# Side-chain swaps in a minibinder against an M15 family metallopeptidase

The surface covered by this binder, on an M15 family metallopeptidase from Bacillaceae, spanned helices, strands and several loops. It mixed acidic and basic side chains with nonpolar patches and backbone groups available for hydrogen bonding.

Target sequence: MAEKIGLQTLVDRSIRNMGDGINSVVKEGAIEMIKQAYKEGIFVQITAGYRSIAEQNKLYAQGRTDSGKIVTNARGGQSNHNYGLAVDYVLLSSDGKKPLWTVNEKWRRVAQIGKSLGFSWGGIGRVLRTTHILK

Starting binder, 63 residues with three helices: QNSEFAGEVFDKYGTNSKFQILVRIFMDIMEKVGPKLSEKEQEKLTDKLNELLKEFAKELEEQ

The binder's first helix lay near target R13, R16 and K97. Its second ran past target E55, V71 and D88 toward I124, and its second and third both met the target loop carrying W101.

All structures and binding changes described here were predicted by computation, not observed in experiments. Each variant was built on the current lead, the best design up to that point, and compared with it.

## R24→D and M30→W

The first variant combined R24→D and M30→W in helix 2, and the predicted effect was strongly negative. Binder R24 had formed a salt bridge with target D88 and hydrogen bonds to the backbone of target I124 and G125, while binder M30 lay against target W101. The variant could not be placed reliably. Aspartate would plausibly repel target D88, though the bulky tryptophan may also have interfered. The starting design remained the current lead.

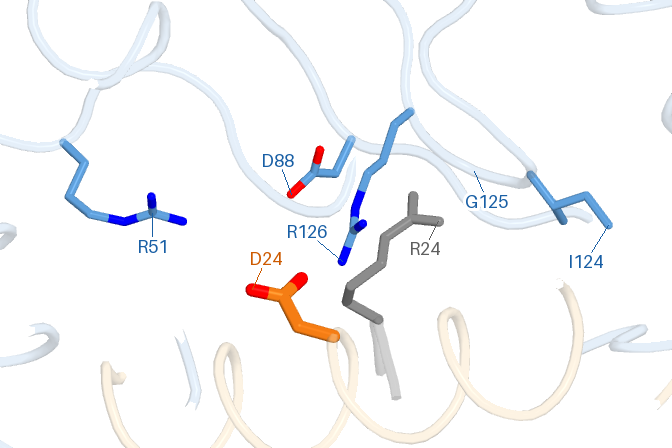
Binder R24→D near target D88, I124, G125 and R126, with the old side chain gray, the new one orange and target residues blue. Each close-up shows one of several predicted models, with close polar atoms joined by dashes; the discussion ignores those that don't recur across predictions.

## E4→R, S17→H and V23→L

E4→R in the opening loop, with S17→H and V23→L in helix 2, was predicted to be tolerated, with no clear gain. Binder R4 made no lasting contact. Histidine still touched target E55 but lacked serine's hydrogen bond to it and its contact with target L59. Leucine kept target W101 and also reached T47. Gains and losses may have cancelled, and the swaps were not kept.

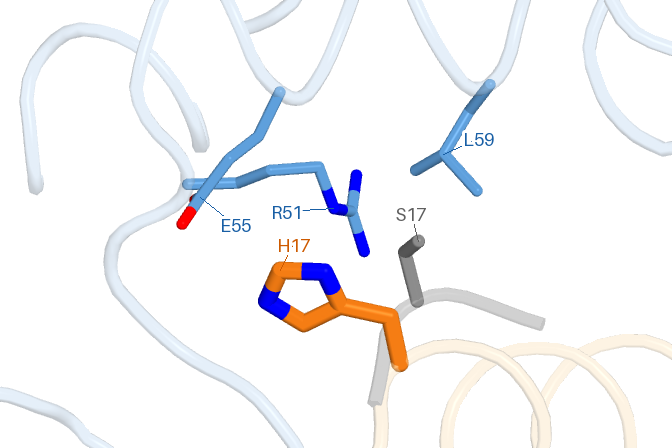
Binder S17→H beside target R51, E55 and L59.

## F5→N, F10→M and L22→F

With F5→N, F10→M and L22→F, the design was expected to be a stronger binder. Loop position 5 moved from target P99 to K97. In helix 1, methionine preserved phenylalanine's nonpolar contacts with target T47, V90 and P99, but lost target L92 and a backbone hydrogen bond to target N17. Position 22 in helix 2 had no stable target partner before or after. These contacts did not readily explain the gain. The variant became the current lead.

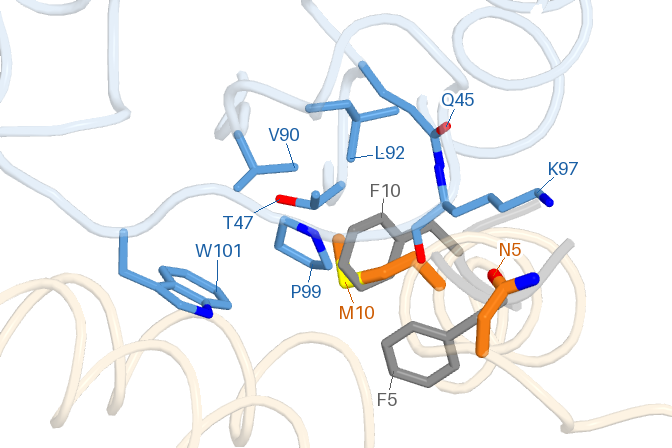
Binder F10→M and F5→N among target T47, V90, L92, K97 and P99.

## S17→D and N50→I

Pairing S17→D in helix 2 with N50→I in helix 3 was predicted to be severely damaging, and no dependable complex emerged. Serine had hydrogen-bonded to target E55, so aspartate probably brought like charges together. Binder N50 had hydrogen-bonded to target W101 and the P99 backbone, which an isoleucine side chain cannot do. Either swap could have been responsible, and both were dropped.

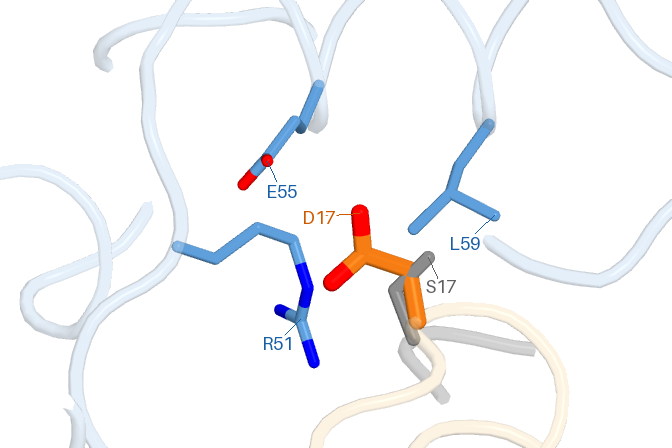
Binder S17→D with target R51, E55 and L59.

## T15→S and K18→F

The predicted effect of T15→S, in the loop after helix 1, and K18→F, in helix 2, was negative. Both original residues had only grazed the target, as serine still did. Phenylalanine settled against target L59, Q62 and V71, while binder M10 lost target T47. The contacts gave no clear cause, but showed that added packing need not improve a design. The current lead stood.

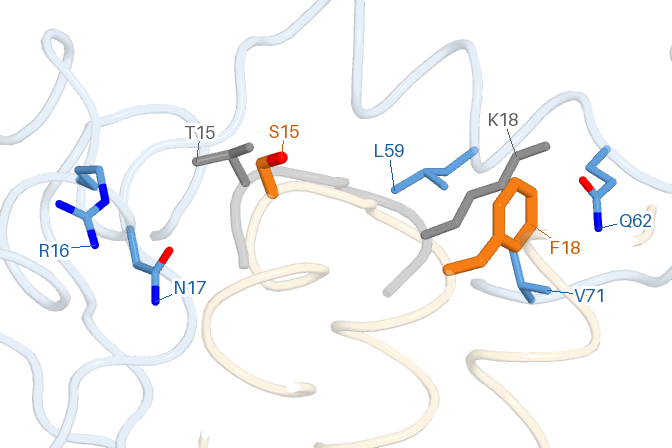
Binder K18→F and T15→S near target R16, N17, L59, Q62 and V71.

## G14→L and R24→L

A variant carrying G14→L in that same loop and R24→L in helix 2 was expected to be a much weaker binder. Its position on the target was uncertain. Leucine could supply neither arginine's salt bridge to target D88 nor its hydrogen bond to the target I124 backbone. Replacing glycine, which had only brushed target N17 and T47, might also have strained the loop. Neither swap was retained.

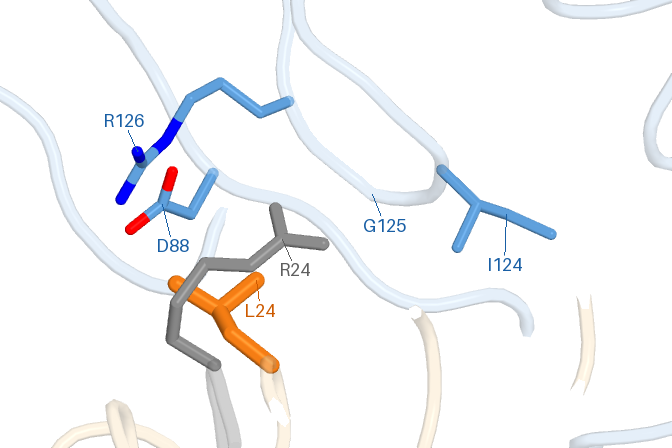
Binder R24→L beside target D88, I124, G125 and R126.

## M27→K and E31→A

For M27→K and E31→A, both in helix 2, the predicted effect was neutral. Methionine had rested on target W101 and G125. Lysine touched target V90, W101 and W107 and hydrogen-bonded to target T47 and the Y89 and G125 backbones. Alanine, like glutamate, contacted target I124. The cost of partly burying lysine's charge may have offset its new bonds, and the current lead was unchanged.

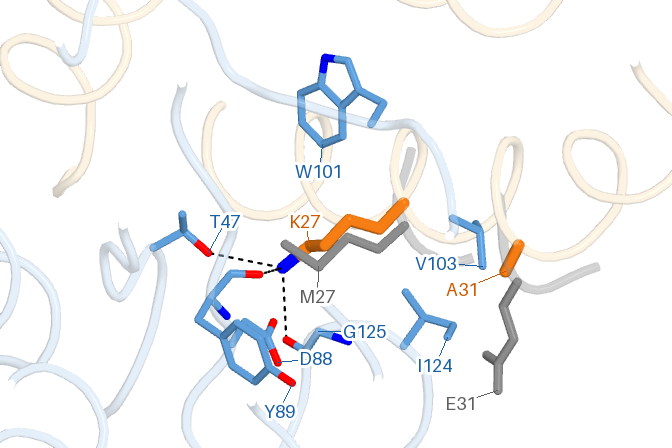
Binder M27→K and E31→A among target T47, Y89, W101, I124 and G125.

## V23→I, R24→D and L49→F

Together, V23→I and R24→D in helix 2 and L49→F in helix 3 were predicted to be highly damaging. No trustworthy arrangement was found. Aspartate again replaced the positive partner of target D88, a likely cause. However, binder V23 and L49 had both touched target W101, and larger residues might have crowded it. The variant was discarded.

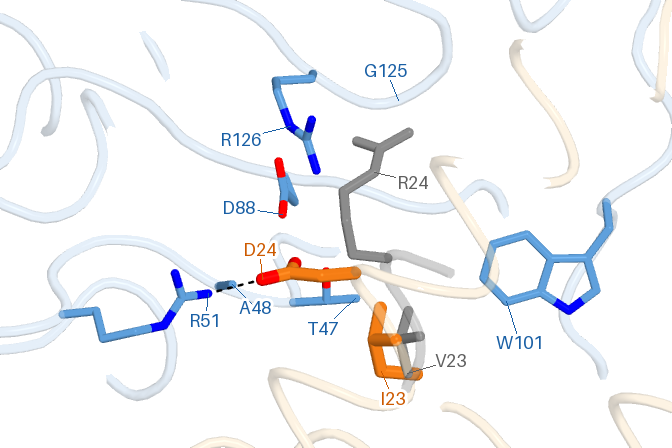
Binder R24→D and V23→I near target T47, D88, W101 and R126.

## A6→P, K18→Q and I21→A

A6→P in helix 1, with K18→Q and I21→A in helix 2, was predicted to be advantageous. Proline leaned on target K98, giving up alanine's contact with target P99 and backbone hydrogen bond with target K97. Where lysine had barely reached, glutamine touched target L59 and hydrogen-bonded to target Q62. Binder A21 kept target V71 but released L59, perhaps making room for the glutamine. Elsewhere, binder E59 gained a salt bridge with target K69, although binder M10 and Q20 lost contacts. No swap could be credited alone, and all three entered the current lead.

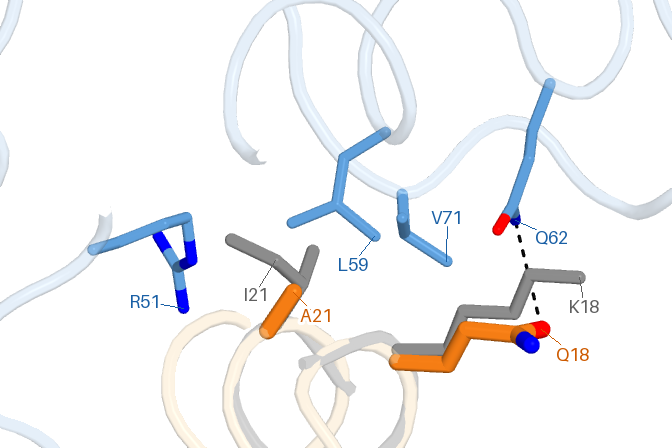
Binder I21→A and K18→Q beside target L59, Q62 and V71.

## D11→Q and R24→M

Combining D11→Q in helix 1 with R24→M in helix 2 had a strongly negative predicted effect. Glutamine still touched target R13 and kept a backbone hydrogen bond to target R16, but aspartate's salt bridges to both were gone. Methionine likewise lay against target D88 without arginine's salt bridge. Because the replacements still reached these partners, the result suggested that charge mattered beyond simply filling the space. Both swaps were rejected.

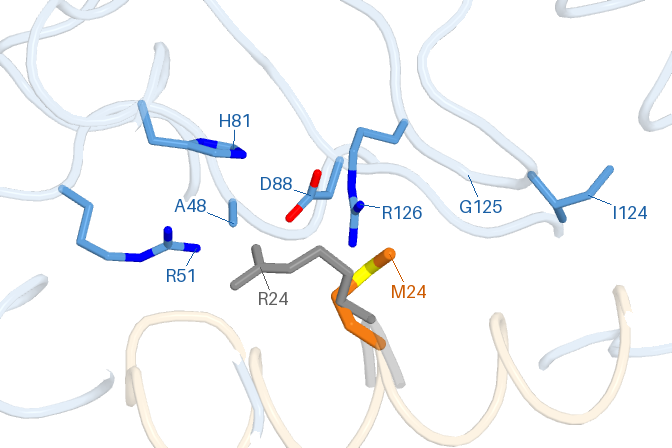
Binder R24→M with target H81, D88, I124 and R126.

## D11→K and Q42→T

The variant with D11→K in helix 1 and Q42→T in helix 3 was expected to be a far weaker binder. It had no reliable placement. Lysine presumably faced repulsion from target R13 and R16, which had attracted aspartate. The shorter threonine may also have missed glutamine's contact with target T102 and hydrogen bond to the target V103 backbone. The current lead stayed.

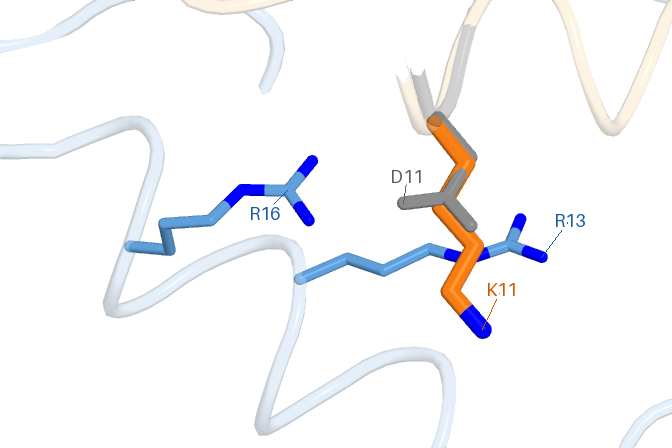
Binder D11→K near target R13 and R16, with the variant superimposed on the earlier design's pose.

## D11→Q, Q18→M and N50→W

D11→Q, Q18→M and N50→W, one in each helix, were predicted to be very damaging. The complex was too uncertain to read new contacts. Each swap threatened polar interactions: binder D11's salt bridges with target R13 and R16, binder Q18's hydrogen bond to target Q62, and binder N50's bonds to target P99 and W101. Their contributions could not be separated, and none was kept.

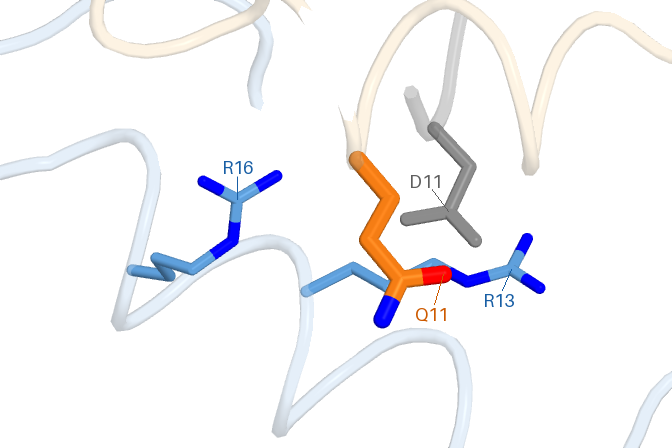
Binder D11→Q beside target R13 and R16.

## M10→Y, I25→F and T46→Y

The predicted effect of M10→Y, I25→F and T46→Y, again one per helix, was sharply negative. The original residues had touched target P99, V71 and W101, respectively, whereas the variant found no convincing fit. Three larger aromatic side chains may have been more than the interface could accommodate. The swaps were set aside.

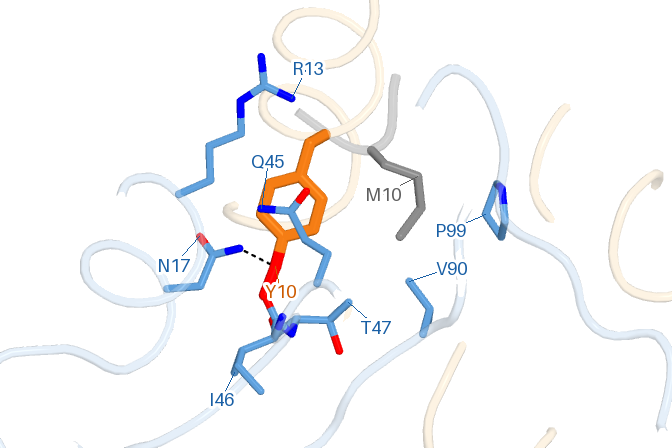
Binder M10→Y among target Q45, T47, V90 and P99.

## T15→D and T46→S

T15→D in the loop and T46→S in helix 3 had a positive predicted effect. Aspartate stayed against target R16 and added a backbone hydrogen bond to target N17. Its charge may have suited that basic neighborhood, although no salt bridge appeared. Serine kept contact with target W101 and gained a hydrogen bond to its backbone, perhaps because losing a methyl group let the hydroxyl reorient. Both swaps joined the current lead.

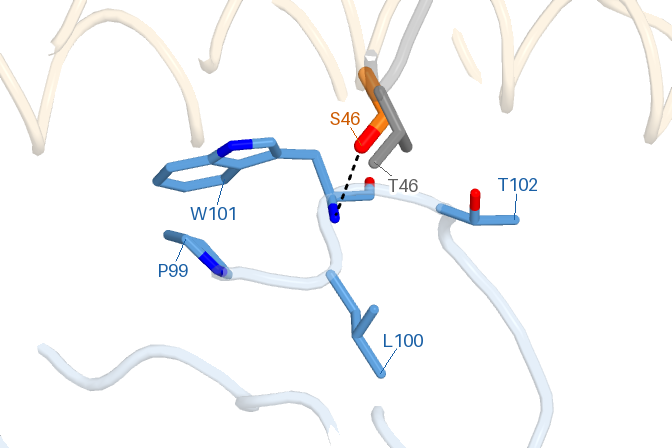
Binder T46→S beside target P99, L100, W101 and T102.

## E31→D, L53→G and F56→G

With E31→D in helix 2 and L53→G and F56→G in helix 3, a much weaker binder was expected. The shorter aspartate still touched target I124 but lost the hydrogen bond to its backbone. Binder F56 had rested on target K69 and V71, and binder L53 had skimmed target P99, but neither glycine held a contact. Glycines could also have destabilized the helix. The current lead was retained.

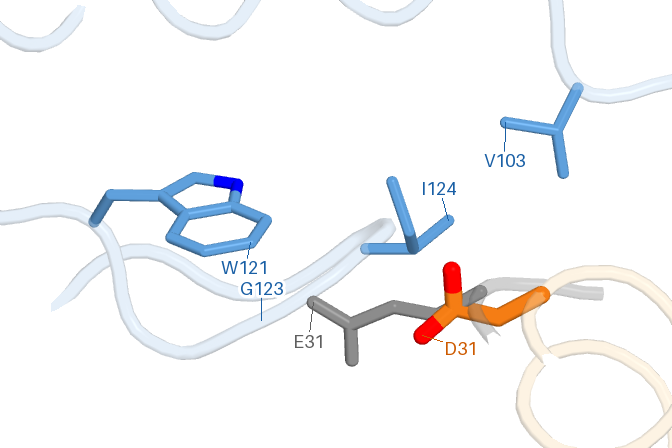
Binder E31→D near target V103, W121, G123 and I124.

## G34→A and F56→Y

G34→A in helix 2 and F56→Y in helix 3 were together predicted to be advantageous. Alanine reached target V103, where glycine had made no regular contact, and may also have steadied its helix. Tyrosine kept target K69 but lost V71, while binder F22 gained contact with target K69. Aromatic rings can lie favorably along a lysine side chain, which may have helped here. Both swaps were carried forward.

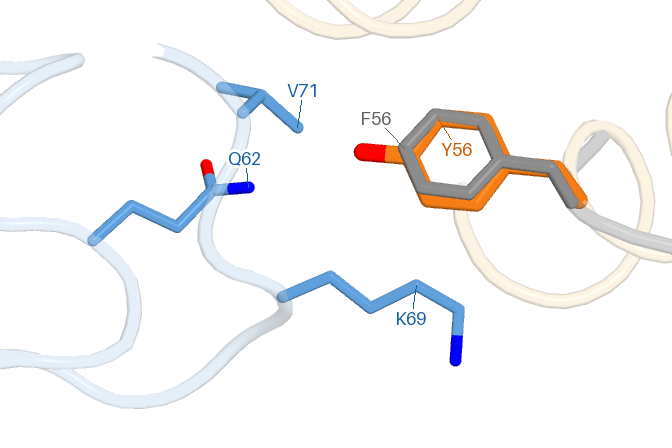
Binder F56→Y beside target Q62, K69 and V71.

## The resulting design

That variant was the best overall, with a confidently modelled interface, and was expected to be a far stronger binder than the start. It carried F5→N, A6→P, F10→M, T15→D, K18→Q, I21→A, L22→F, G34→A, T46→S and F56→Y.

Final sequence: QNSENPGEVMDKYGDNSQFQAFVRIFMDIMEKVAPKLSEKEQEKLSDKLNELLKEYAKELEEQ

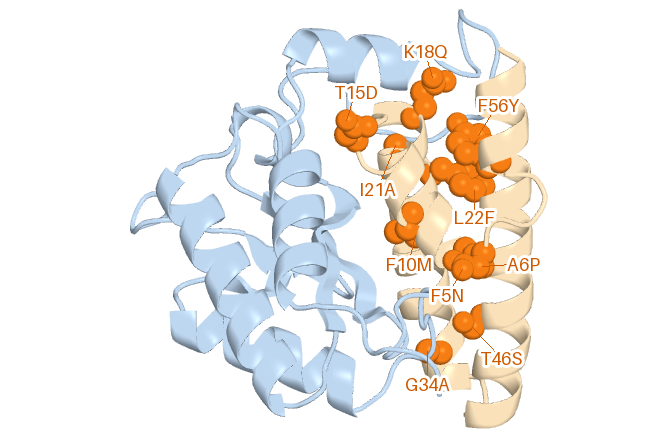
The whole final complex, with the target pale blue, the binder pale orange and side chains that differ from the start as orange spheres.

## What this target wanted from a binder

Because swaps always came in groups, preferences at single positions remained inferences. Most consistently, the predictions favored complementary charges: arginine at binder position 24 facing target D88, and aspartate at binder position 11 facing target R13 and R16. Every variant that replaced either was predicted to bind far more weakly.

Around target W101, the favored designs combined nonpolar packing from binder F26, M27, M30 and L49 with hydrogen bonds from the compact binder residues S46 and N50. They also held the target's loop backbones, with binder Q42 bonding to target V103 and binder E31 to target I124, although alanine at 31 was tolerated alongside M27→K.

Elsewhere, the predictions favored neutral hydrogen-bonding residues at binder positions 17 and 18 for target E55 and Q62, aspartate at 15, alanines at 21 and 34, and an aromatic ring at 56 beside target K69. They argued against neutralizing or reversing the charges at binder positions 11 and 24, placing an acid beside target E55, putting bulky or nonpolar residues at binder positions 46 and 50, and introducing glycines into helix 3.